Mutating a minibinder against beta-xylosidase

A tryptophan stands in a loop of the target, near a proline and beside strands lined with aromatic and aliphatic side chains. This site belongs to an Enterobacteriaceae beta-xylosidase, and the binder facing it is a 71-residue minibinder. All structures and binding effects here are computed, and none is measured at the bench.

Target sequence, possibly one domain of the enzyme: MARRWQHFTFRSETRMQFSPVHFQQSAGLTCYYNSKNWSYCFVDYEEGKGRTIKVIQLDHNVPSWPLHEQPIPVPESAESIWLRVDVDTLVYRYSYSFDGETWHTVPVTFEAWKLSDDYIGGRGFFTGAFVGLHCEDISGDGCHADFDYFTYEPV

Starting binder: QRVRLRLRGEDAPDNANVRVFLVPNEDDDTYNVVVFSRDGDAVVFDADVTEDDDGTLDITALDDAAAAFLR

Predicted structure:
């Protein structure tokens, strides 16, 4: 499920249940323009640590993993995981919660203009950026994330 | 929404937690593949992806630089 970026300021949020058991399993929230320009905030699995929250980015096909040495732990007791993204004109940030009340900001600032037609050179005037849900499993055992909702709210 | 994948790429040593992400390219039937090592190194390459009879995906890199990174 995905929504086009139609505003300079907005918030998108989801709540999911996801219990990966393999490092190739992920689910989360993405900001996406095309196959070479996107960011992904996701829950995955690290052996010996359990579930973690990570962010990765492609910028003109240049990959980055800004928190690779300090992945954010997901408590074993967390039954639901909230993810949201706040877009504020020139920047955007992901946040997470384990109870829907206390929110924590992922300590990485993304540049919103890097998902614009002017920056990317898109194939039309209004191809635009999207915000959406993603789930991926290349291990072959099937990846299952249950997303309870996905909201898009202009601010 | 749900993706079932299995890496069959040759030469990838699987002794580390290598994270692989597959993104369909818009302009053709290929995929943009991003691979992160546990050390934070990364490589990106275009690939052909085929599915075998049991749903396993075979990822074949289209350029030699990506293959060298995975060795």
């Amino acid at each position: 499920m995905a929504r086009r970026w139609q505003h300079f300021t907005f918030r998108s949020e989801t709540r999911m249940q996801f219990s990966p058991v393999h490092f190739q399993q992920s689910a989360g929230l993405t900001c996406y323009y095309n196959s070479k320009n996107w960011s992904y905030c996701f829950v995955d699995y690290e052996e010996g640590k359990g579930r973690t929250i990570k962010v990765i980015q492609l910028d003109h096909n240049v990959p980055s993993w800004p928190l690779h040495e300090q992945p954010i732990p997901v408590p074993e007791s967390a039954e639901s995981i909230w993810l949201r993204v706040d877009v504020d004109t020139l920047v955007y940030r992901y946040s997470y919660s384990f109870d829907g009340e206390t929110w924590h900001t992922v300590p990485v600032t993304f540049e919103a203009w890097k998902l614009s037609d002017d920056y990317i050179g898109g194939r039309g005037f209004f191809t635009g950026a999207f915000v959406g849900l993603h789930c991926e499993d290349i291990s072959g055992d099937g990846c299952h994330a249950d997303f309870d909702y996905f909201t898009y709210e202009p601010v | 929404q749900r993706v079932r994948l299995r890496l069959r790429g040759e030469d990838a040593p699987d002794n580390a937690n290598v994270r692989v992400f597959l993104v369909p390219n818009e302009d053709d039937d290929t995929y943009n593949v991003v691979v992160f090592s546990r050390d934070g190194d990364a490589v990106v390459f275009d690939a052909d992806v085929t599915e075998d009879d049991d749903g396993t995906l075979d990822i074949t890199a289209l350029d030699d630089a990506a293959a060298a990174f995975l060795r």

The binder presents mainly its second, third and fourth strands. Target residues are marked as such, and all others belong to the binder. Each design is built on the best design so far and compared with it.

Design 1 carries p.Val18Phe, p.Val20Thr, p.Asp27Tyr and p.Val44Ala. Val18 and Val20 make backbone hydrogen bonds to target Gln24, Val20 also touches target Ile138, and loop residue Asp27 has no lasting partner. Val44, on strand 4, rests against target Leu58, Asn61 and Pro63. Evaluated together, the mutations are predicted to help binding, and all are kept. Ala44 gives up target Leu58, Val34 gains target Pro63, and the other mutated positions make the same contacts as before. A smaller residue at 44 may let the sheet settle closer.

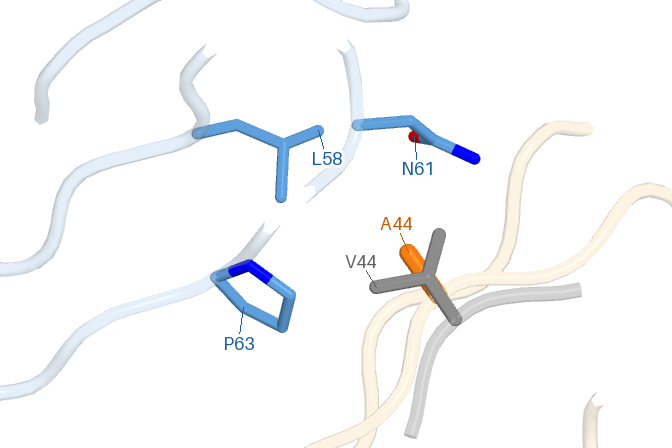
The p.Val44Ala site, with the old side chain gray, the new one orange, and target Leu58, Asn61 and Pro63 blue. Here and below, any dashes link polar atoms that lie close in one sampled model; the text follows the consensus of the predictions, so the two can differ.

Design 2 carries p.Ser37Ile and p.Leu57Lys. Ser37, on strand 3, grazes target Trp65 and His68, while Leu57, on strand 5, grazes target Ile138. If the binder takes on this pair, its engagement will likely be impaired, so both are dropped. Neither gains a contact, and Val34 loses target Trp38 and Pro63, suggesting an indirect cost to packing.

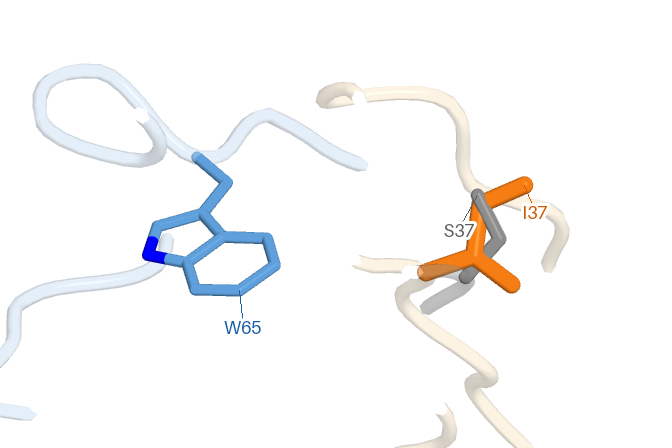
The p.Ser37Ile site beside target Trp65.

Design 3 combines p.Phe21Tyr, p.Asn32Met, p.Arg38Glu and p.Phe45Asn. Phe21, on strand 2, sits among target Tyr40, Phe42 and Ile56, and Asn32 hydrogen-bonds to target Ser35, Lys36 and Asn61. The Arg38 backbone bonds to target His68, and Phe45 skims target Asn61. In the model, these changes render the binder far less sticky, and they are discarded. Tyr21 keeps its neighbours, but Met32 trades hydrogen bonds for packing against target Lys36 and Leu58, and the binder shifts. Losing that polar anchor may contribute.

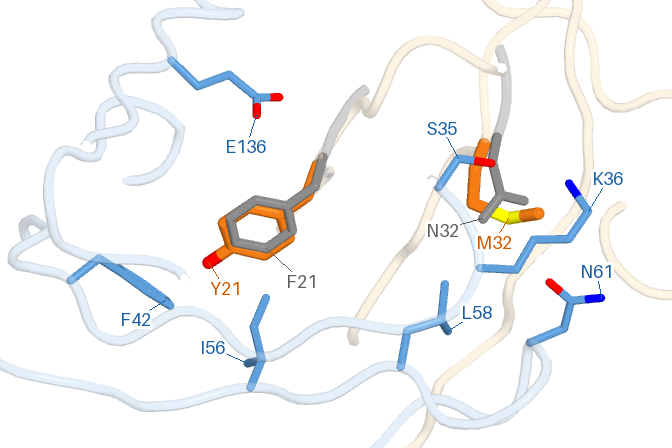
The p.Phe21Tyr and p.Asn32Met sites with target Ser35, Lys36, Phe42, Ile56 and Asn61.

Design 4 carries p.Phe36Val, p.Ala44Met and p.Asp46Thr. Phe36, on strand 3, covers target Ile56, Pro63, Ser64 and Trp65. Ala44 touches target Asn61 and Pro63, and Asp46 forms a salt bridge with target Lys36. Predicted affinity: worsened, and the set is dropped. Val36 covers less, Met44 finds no new partner, and neutral Thr46 loses the bridge, any of which could matter.

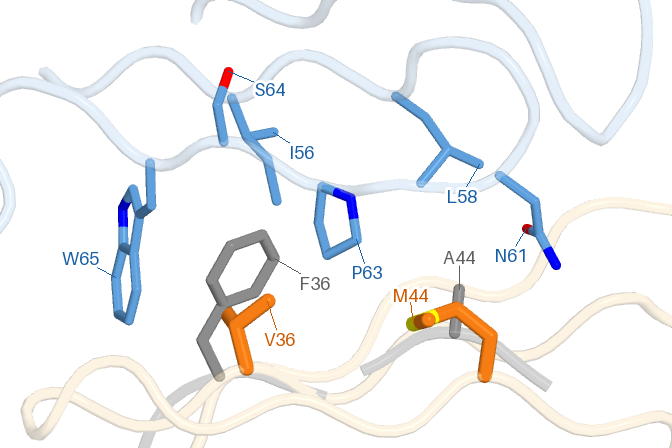
The p.Phe36Val and p.Ala44Met sites with target Ile56, Asn61, Pro63, Ser64 and Trp65.

Design 5 carries p.Asn15Ala, p.Arg19Lys and p.Val43Ile. Asn15 and Val43 hardly reach the target. Arg19, on strand 2, touches target Phe23 and pairs with target Asp44, but lies near the like charge of target Lys54. On evaluation, the set helps predicted binding and is carried forward. Lys19 keeps the salt bridge, adds packing against target Phe42 and Asp44, and stays clear of target Lys54, which plausibly eases repulsion.

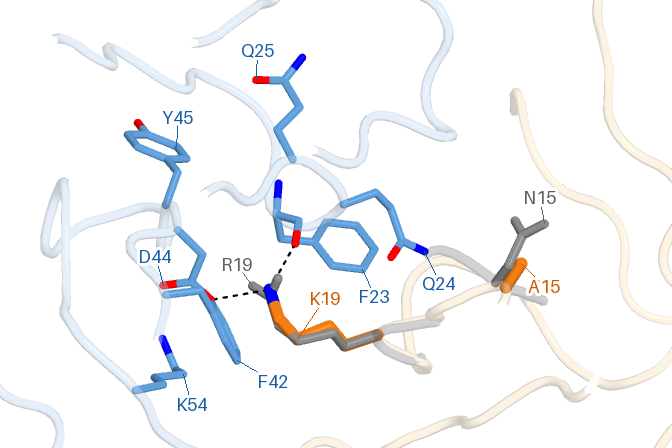
The p.Arg19Lys and p.Asn15Ala sites with target Phe23, Gln24, Phe42, Asp44 and Lys54.

Design 6 combines p.Thr20Ser, p.Asp46Asn and p.Leu57Glu. Thr20 and Leu57 both lean on target Ile138, and Asp46 pairs with target Lys36. With these mutations, engagement will likely be greatly impaired, so none is kept. Ser20 and Glu57 both leave target Ile138, and Asn46 offers only a hydrogen bond to target Lys36. Lost nonpolar cover and lost charge pairing are both plausible causes.

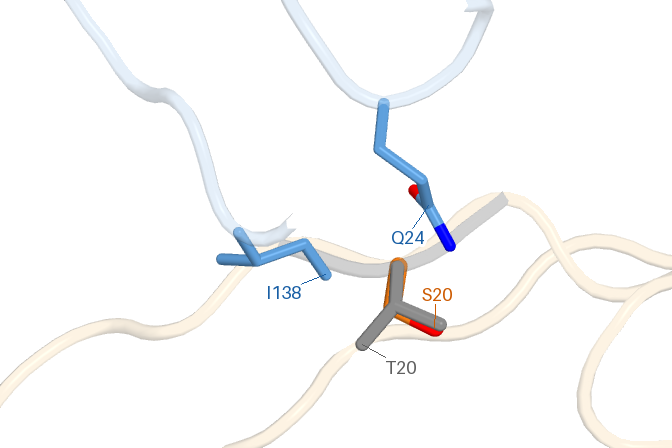
The p.Thr20Ser site with target Gln24 and Ile138.

Design 7 carries p.Phe18Tyr, p.Gly40Tyr, p.Ala42Trp and p.Ala44Phe. The Phe18 and Gly40 backbones bond to target Gln24 and His68 respectively, while Ala42 touches target Pro63 and Ala44 touches target Asn61. The set renders the modelled binder much less sticky and is dropped. The new rings on strand 4 find packing partners, but positions 38 and 40 lose their backbone bonds to target His68. This strand may lie too close to the target for such bulk.

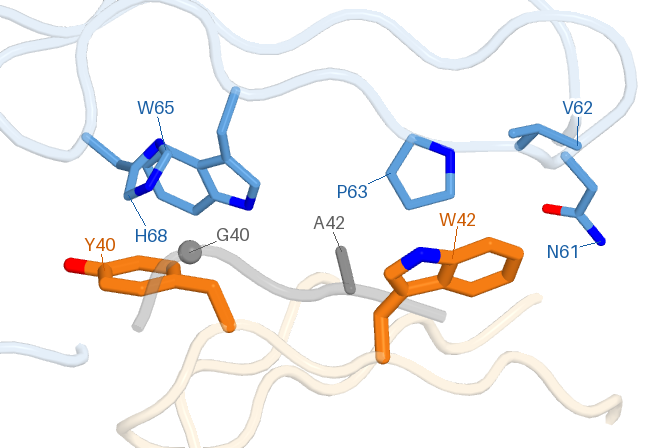
The p.Ala42Trp and p.Gly40Tyr sites with target Val62, Pro63, Trp65 and His68.

Design 8 pairs p.Val23Ile with p.Gly40Thr. Val23 touches target Ser35 and Trp38, and Gly40 bonds to target His68. Predicted affinity: worsened, so neither stays. Ile23 keeps the same partners, while Thr40 rests against target His68 and the same backbone bonds disappear again. Glycine may permit a local shape that larger residues resist.

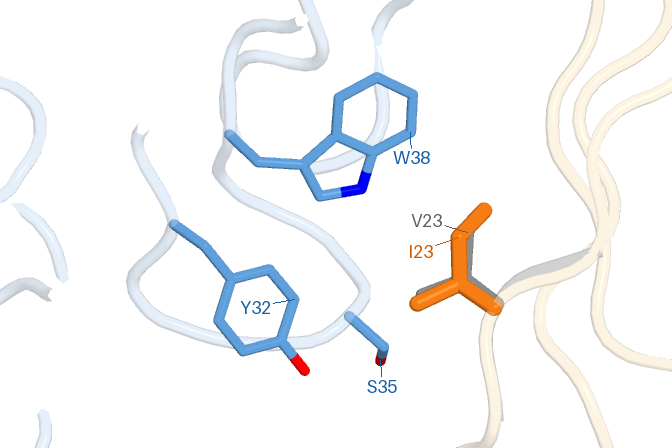
The p.Val23Ile site with target Tyr32, Ser35 and Trp38.

Design 9 combines p.Ala16Thr, p.Phe36Arg, p.Ala42Ser and p.Ile43Ala. Ala16 and Ile43 are peripheral, Phe36 covers target Ile56, Pro63 and Trp65, and Ala42 touches target Pro63. Evaluated by computation, the set helps binding and becomes the best design so far. Arg36 lies along target Trp65, hydrogen-bonds to target His68 and forms a salt bridge with target Glu69. Ser42 hydrogen-bonds to the same tryptophan, which Lys19 and Phe21 now also touch. These gains seem to outweigh losing the backbone bonds from positions 38 and 40.

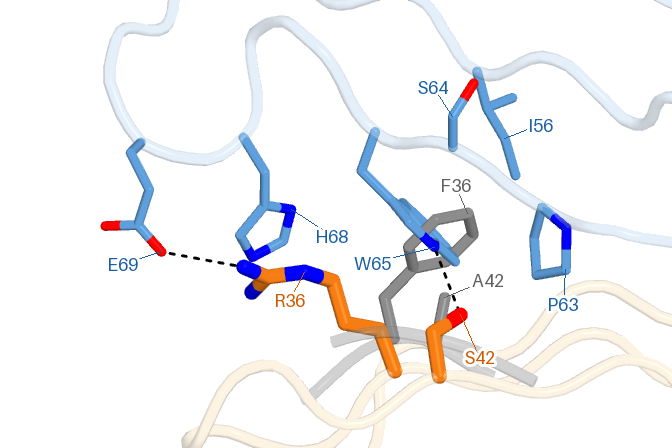
The p.Phe36Arg and p.Ala42Ser sites with target Pro63, Trp65, His68 and Glu69.

Design 10 carries the loop mutations p.Asn25Glu and p.Glu26Asn. Asn25 hydrogen-bonds to target Ser35, while Glu26 bonds to target Tyr32 and Ser35 and touches target Asn34. If the binder adopts both, engagement is expected to fall sharply, and they are discarded. Glu25 gains a salt bridge with target Lys36, but Asn26 holds no lasting contact, perhaps because it is too short.

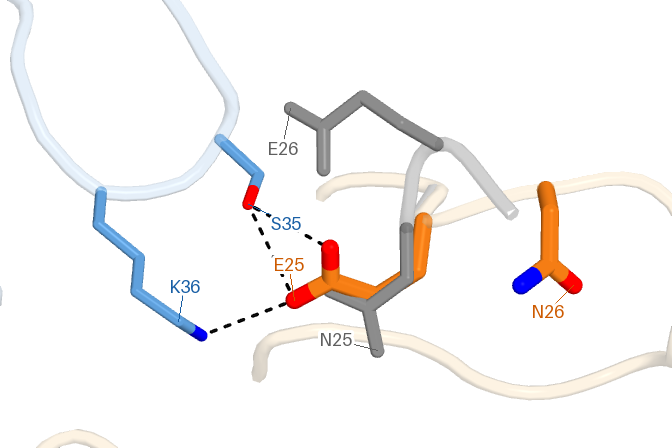
The p.Glu26Asn and p.Asn25Glu sites with target Ser35 and Lys36, the old binder overlaid on the new pose.

Design 11 changes strand 4 with p.Ser42Ala, p.Ala43Gly, p.Ala44Val and p.Asp46Ala. Ser42 bonds to target Trp65, Ala43 skims target Pro63, Ala44 holds target Asn61, and Asp46 pairs with target Lys36. The changes leave the binder far less sticky in the prediction and are dropped. Ala42 and Val44 still pack, but the polar links from 42, 44 and 46 vanish, as does the Asn32 bond to target Lys36. Nonpolar contact apparently does not replace them.

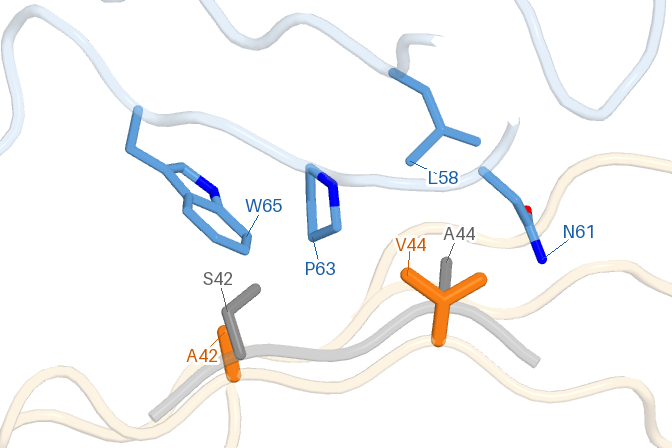
The p.Ala44Val and p.Ser42Ala sites with target Leu58, Asn61, Pro63 and Trp65.

Design 12 pairs p.Glu26Asn with p.Ala44Gln. Glu26 holds target Tyr32, Asn34 and Ser35, and Ala44 sits against target Asn61. Predicted affinity: much worsened, and neither is kept. Gln44 still reaches target Asn61, but Asn26 again disengages. Its presence in two large setbacks points to Glu26 as important, though it is never changed alone.

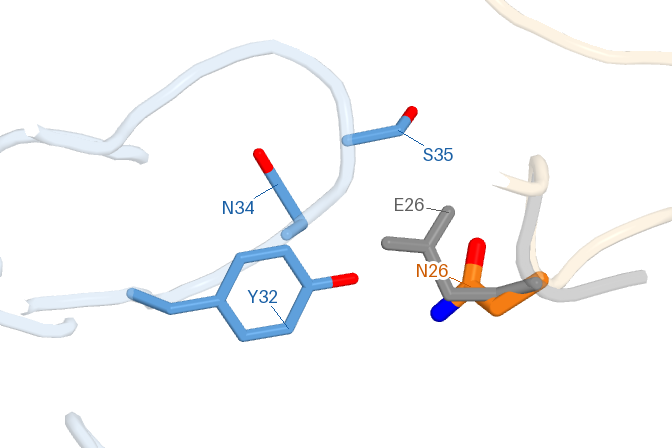
The p.Glu26Asn site with target Tyr32, Asn34 and Ser35.

Design 13 carries p.Lys19Phe, p.Val34Tyr, p.Arg36Trp and p.Phe45Leu. Lys19 and Arg36 pair with target Asp44 and Glu69 respectively, Val34 touches target Leu58, Pro63 and Trp65, and Phe45 grazes target Asn61. On evaluation, the set hurts predicted binding badly and is discarded. The binder cannot be placed reliably, so contacts offer no explanation. Removing both charges while adding bulk is a possible cause.

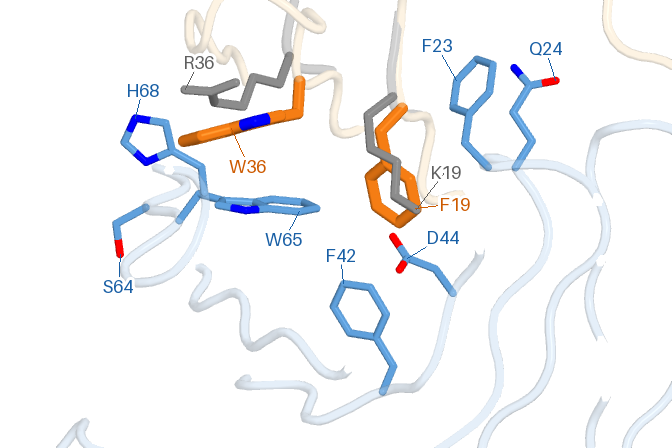
The p.Lys19Phe and p.Arg36Trp sites with target Phe23, Asp44, Trp65 and His68.

Design 14 pairs p.Lys19Arg with p.Val34Ala. Lys19 contacts target Phe23, Asp44 and Trp65, and Val34 nestles among target Leu58, Pro63 and Trp65. With this pair, engagement will likely be impaired, so it is dropped. Arg19 adds packing but again approaches target Lys54, and Ala34 retains only target Leu58. Repulsion and an underfilled space could both contribute.

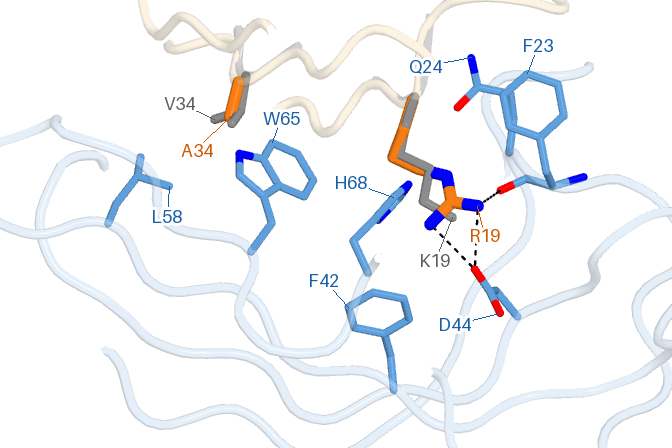
The p.Lys19Arg and p.Val34Ala sites with target Phe23, Asp44, Leu58, Trp65 and His68.

Design 15 combines p.Phe21Val, p.Glu26Lys, p.Asn32Arg and p.Asp46Pro. Phe21 fills the target's aromatic patch, Glu26 holds target Ser35, and Asn32 and Asp46 both engage target Lys36. The set renders the modelled binder far less sticky and is not kept. Val21 scarcely reaches the patch, Lys26 leaves target Ser35, and Pro46 loses the salt bridge. Arg32 puts positive charge beside target Lys36, so several harms probably add up.

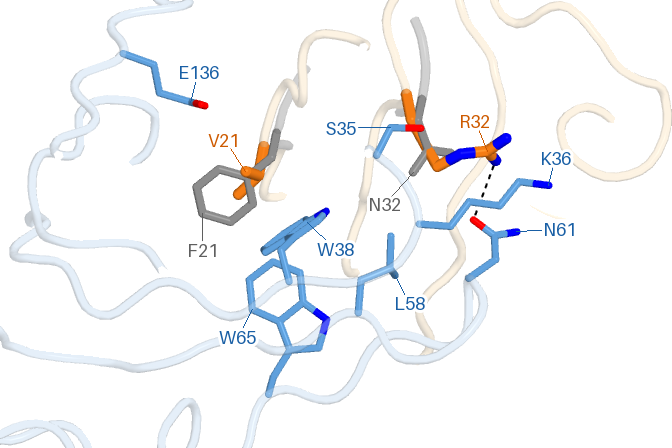
The p.Phe21Val and p.Asn32Arg sites with target Ser35, Lys36, Trp38, Asn61, Trp65 and Glu136.

Design 16 pairs p.Pro24Gly with p.Val34Ala. Pro24 skims target Tyr32 and Ser35, and Val34 touches target Leu58, Pro63 and Trp65. Predicted affinity: worsened, and both are dropped. Ala34 again loses target Pro63 and Trp65, which supports a role for valine, although glycine may also loosen strand 2.

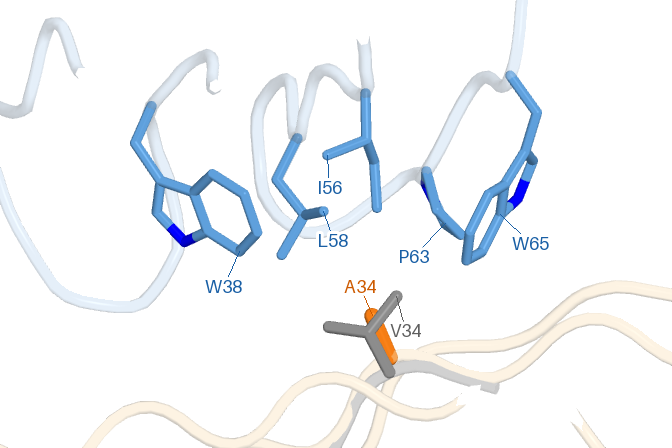
The p.Val34Ala site with target Leu58, Pro63 and Trp65.

Design 17 carries p.Gln1Arg and p.Val35Met. Gln1 rests on target Ser139, and Val35 grazes target Trp65. Evaluated together, they help predicted binding and are kept. Arg1 adds a hydrogen bond to the backbone of target Ile138, Met35 stays marginal, and Ala44 regains target Pro63. The new bond may explain the gain, but neither mutation is tested alone.

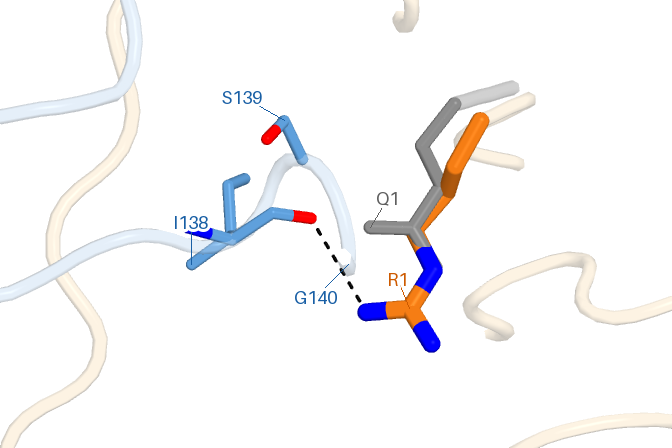
The p.Gln1Arg site with target Ile138, Ser139 and Gly140.

Design 17 is the overall best, with a confidently modelled interface and far better predicted binding than the start.

Final binder: RRVRLRLRGEDAPDATNFKTFLVPNEYDDTYNVVMRSRDGDSAAFDADVTEDDDGTLDITALDDAAAAFLR

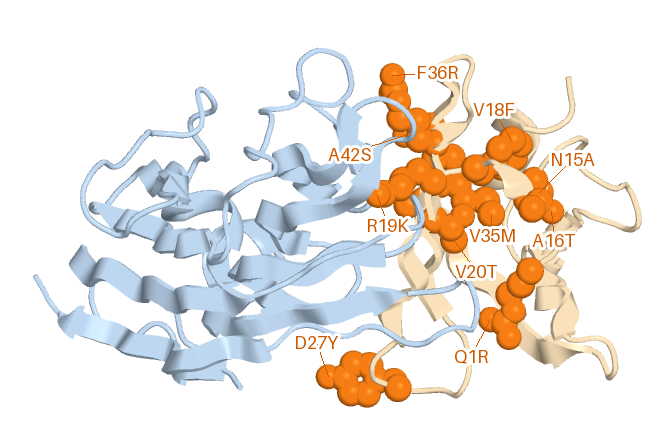
The final complex, with the target pale blue, the binder pale orange, and side chains that differ from the start as orange spheres.

Because mutations come in groups, the preference at each position is an inference. The predictions favor a nonpolar core: an aromatic ring at 21 against target Tyr40, Phe42, Ile56 and Trp65, valines at 23 and 34, and Thr20, Leu22 and Leu57 covering target Ile138. Backbone bonds to target Gln24 and Glu136 hold strand 2 alongside.

Around that core they favor matched polar partners: Lys19 for target Asp44, Arg36 for target His68 and Glu69, Asp46 for target Lys36, Glu26 and Asn32 for target Ser35, Ser42 for target Trp65, and perhaps Arg1 for the backbone of target Ile138. They disfavor bulk at 40, 42 and 44, shorter side chains at 21, 26 and 34, loss of the charge at 46, and positive charge close to target Lys36 or Lys54.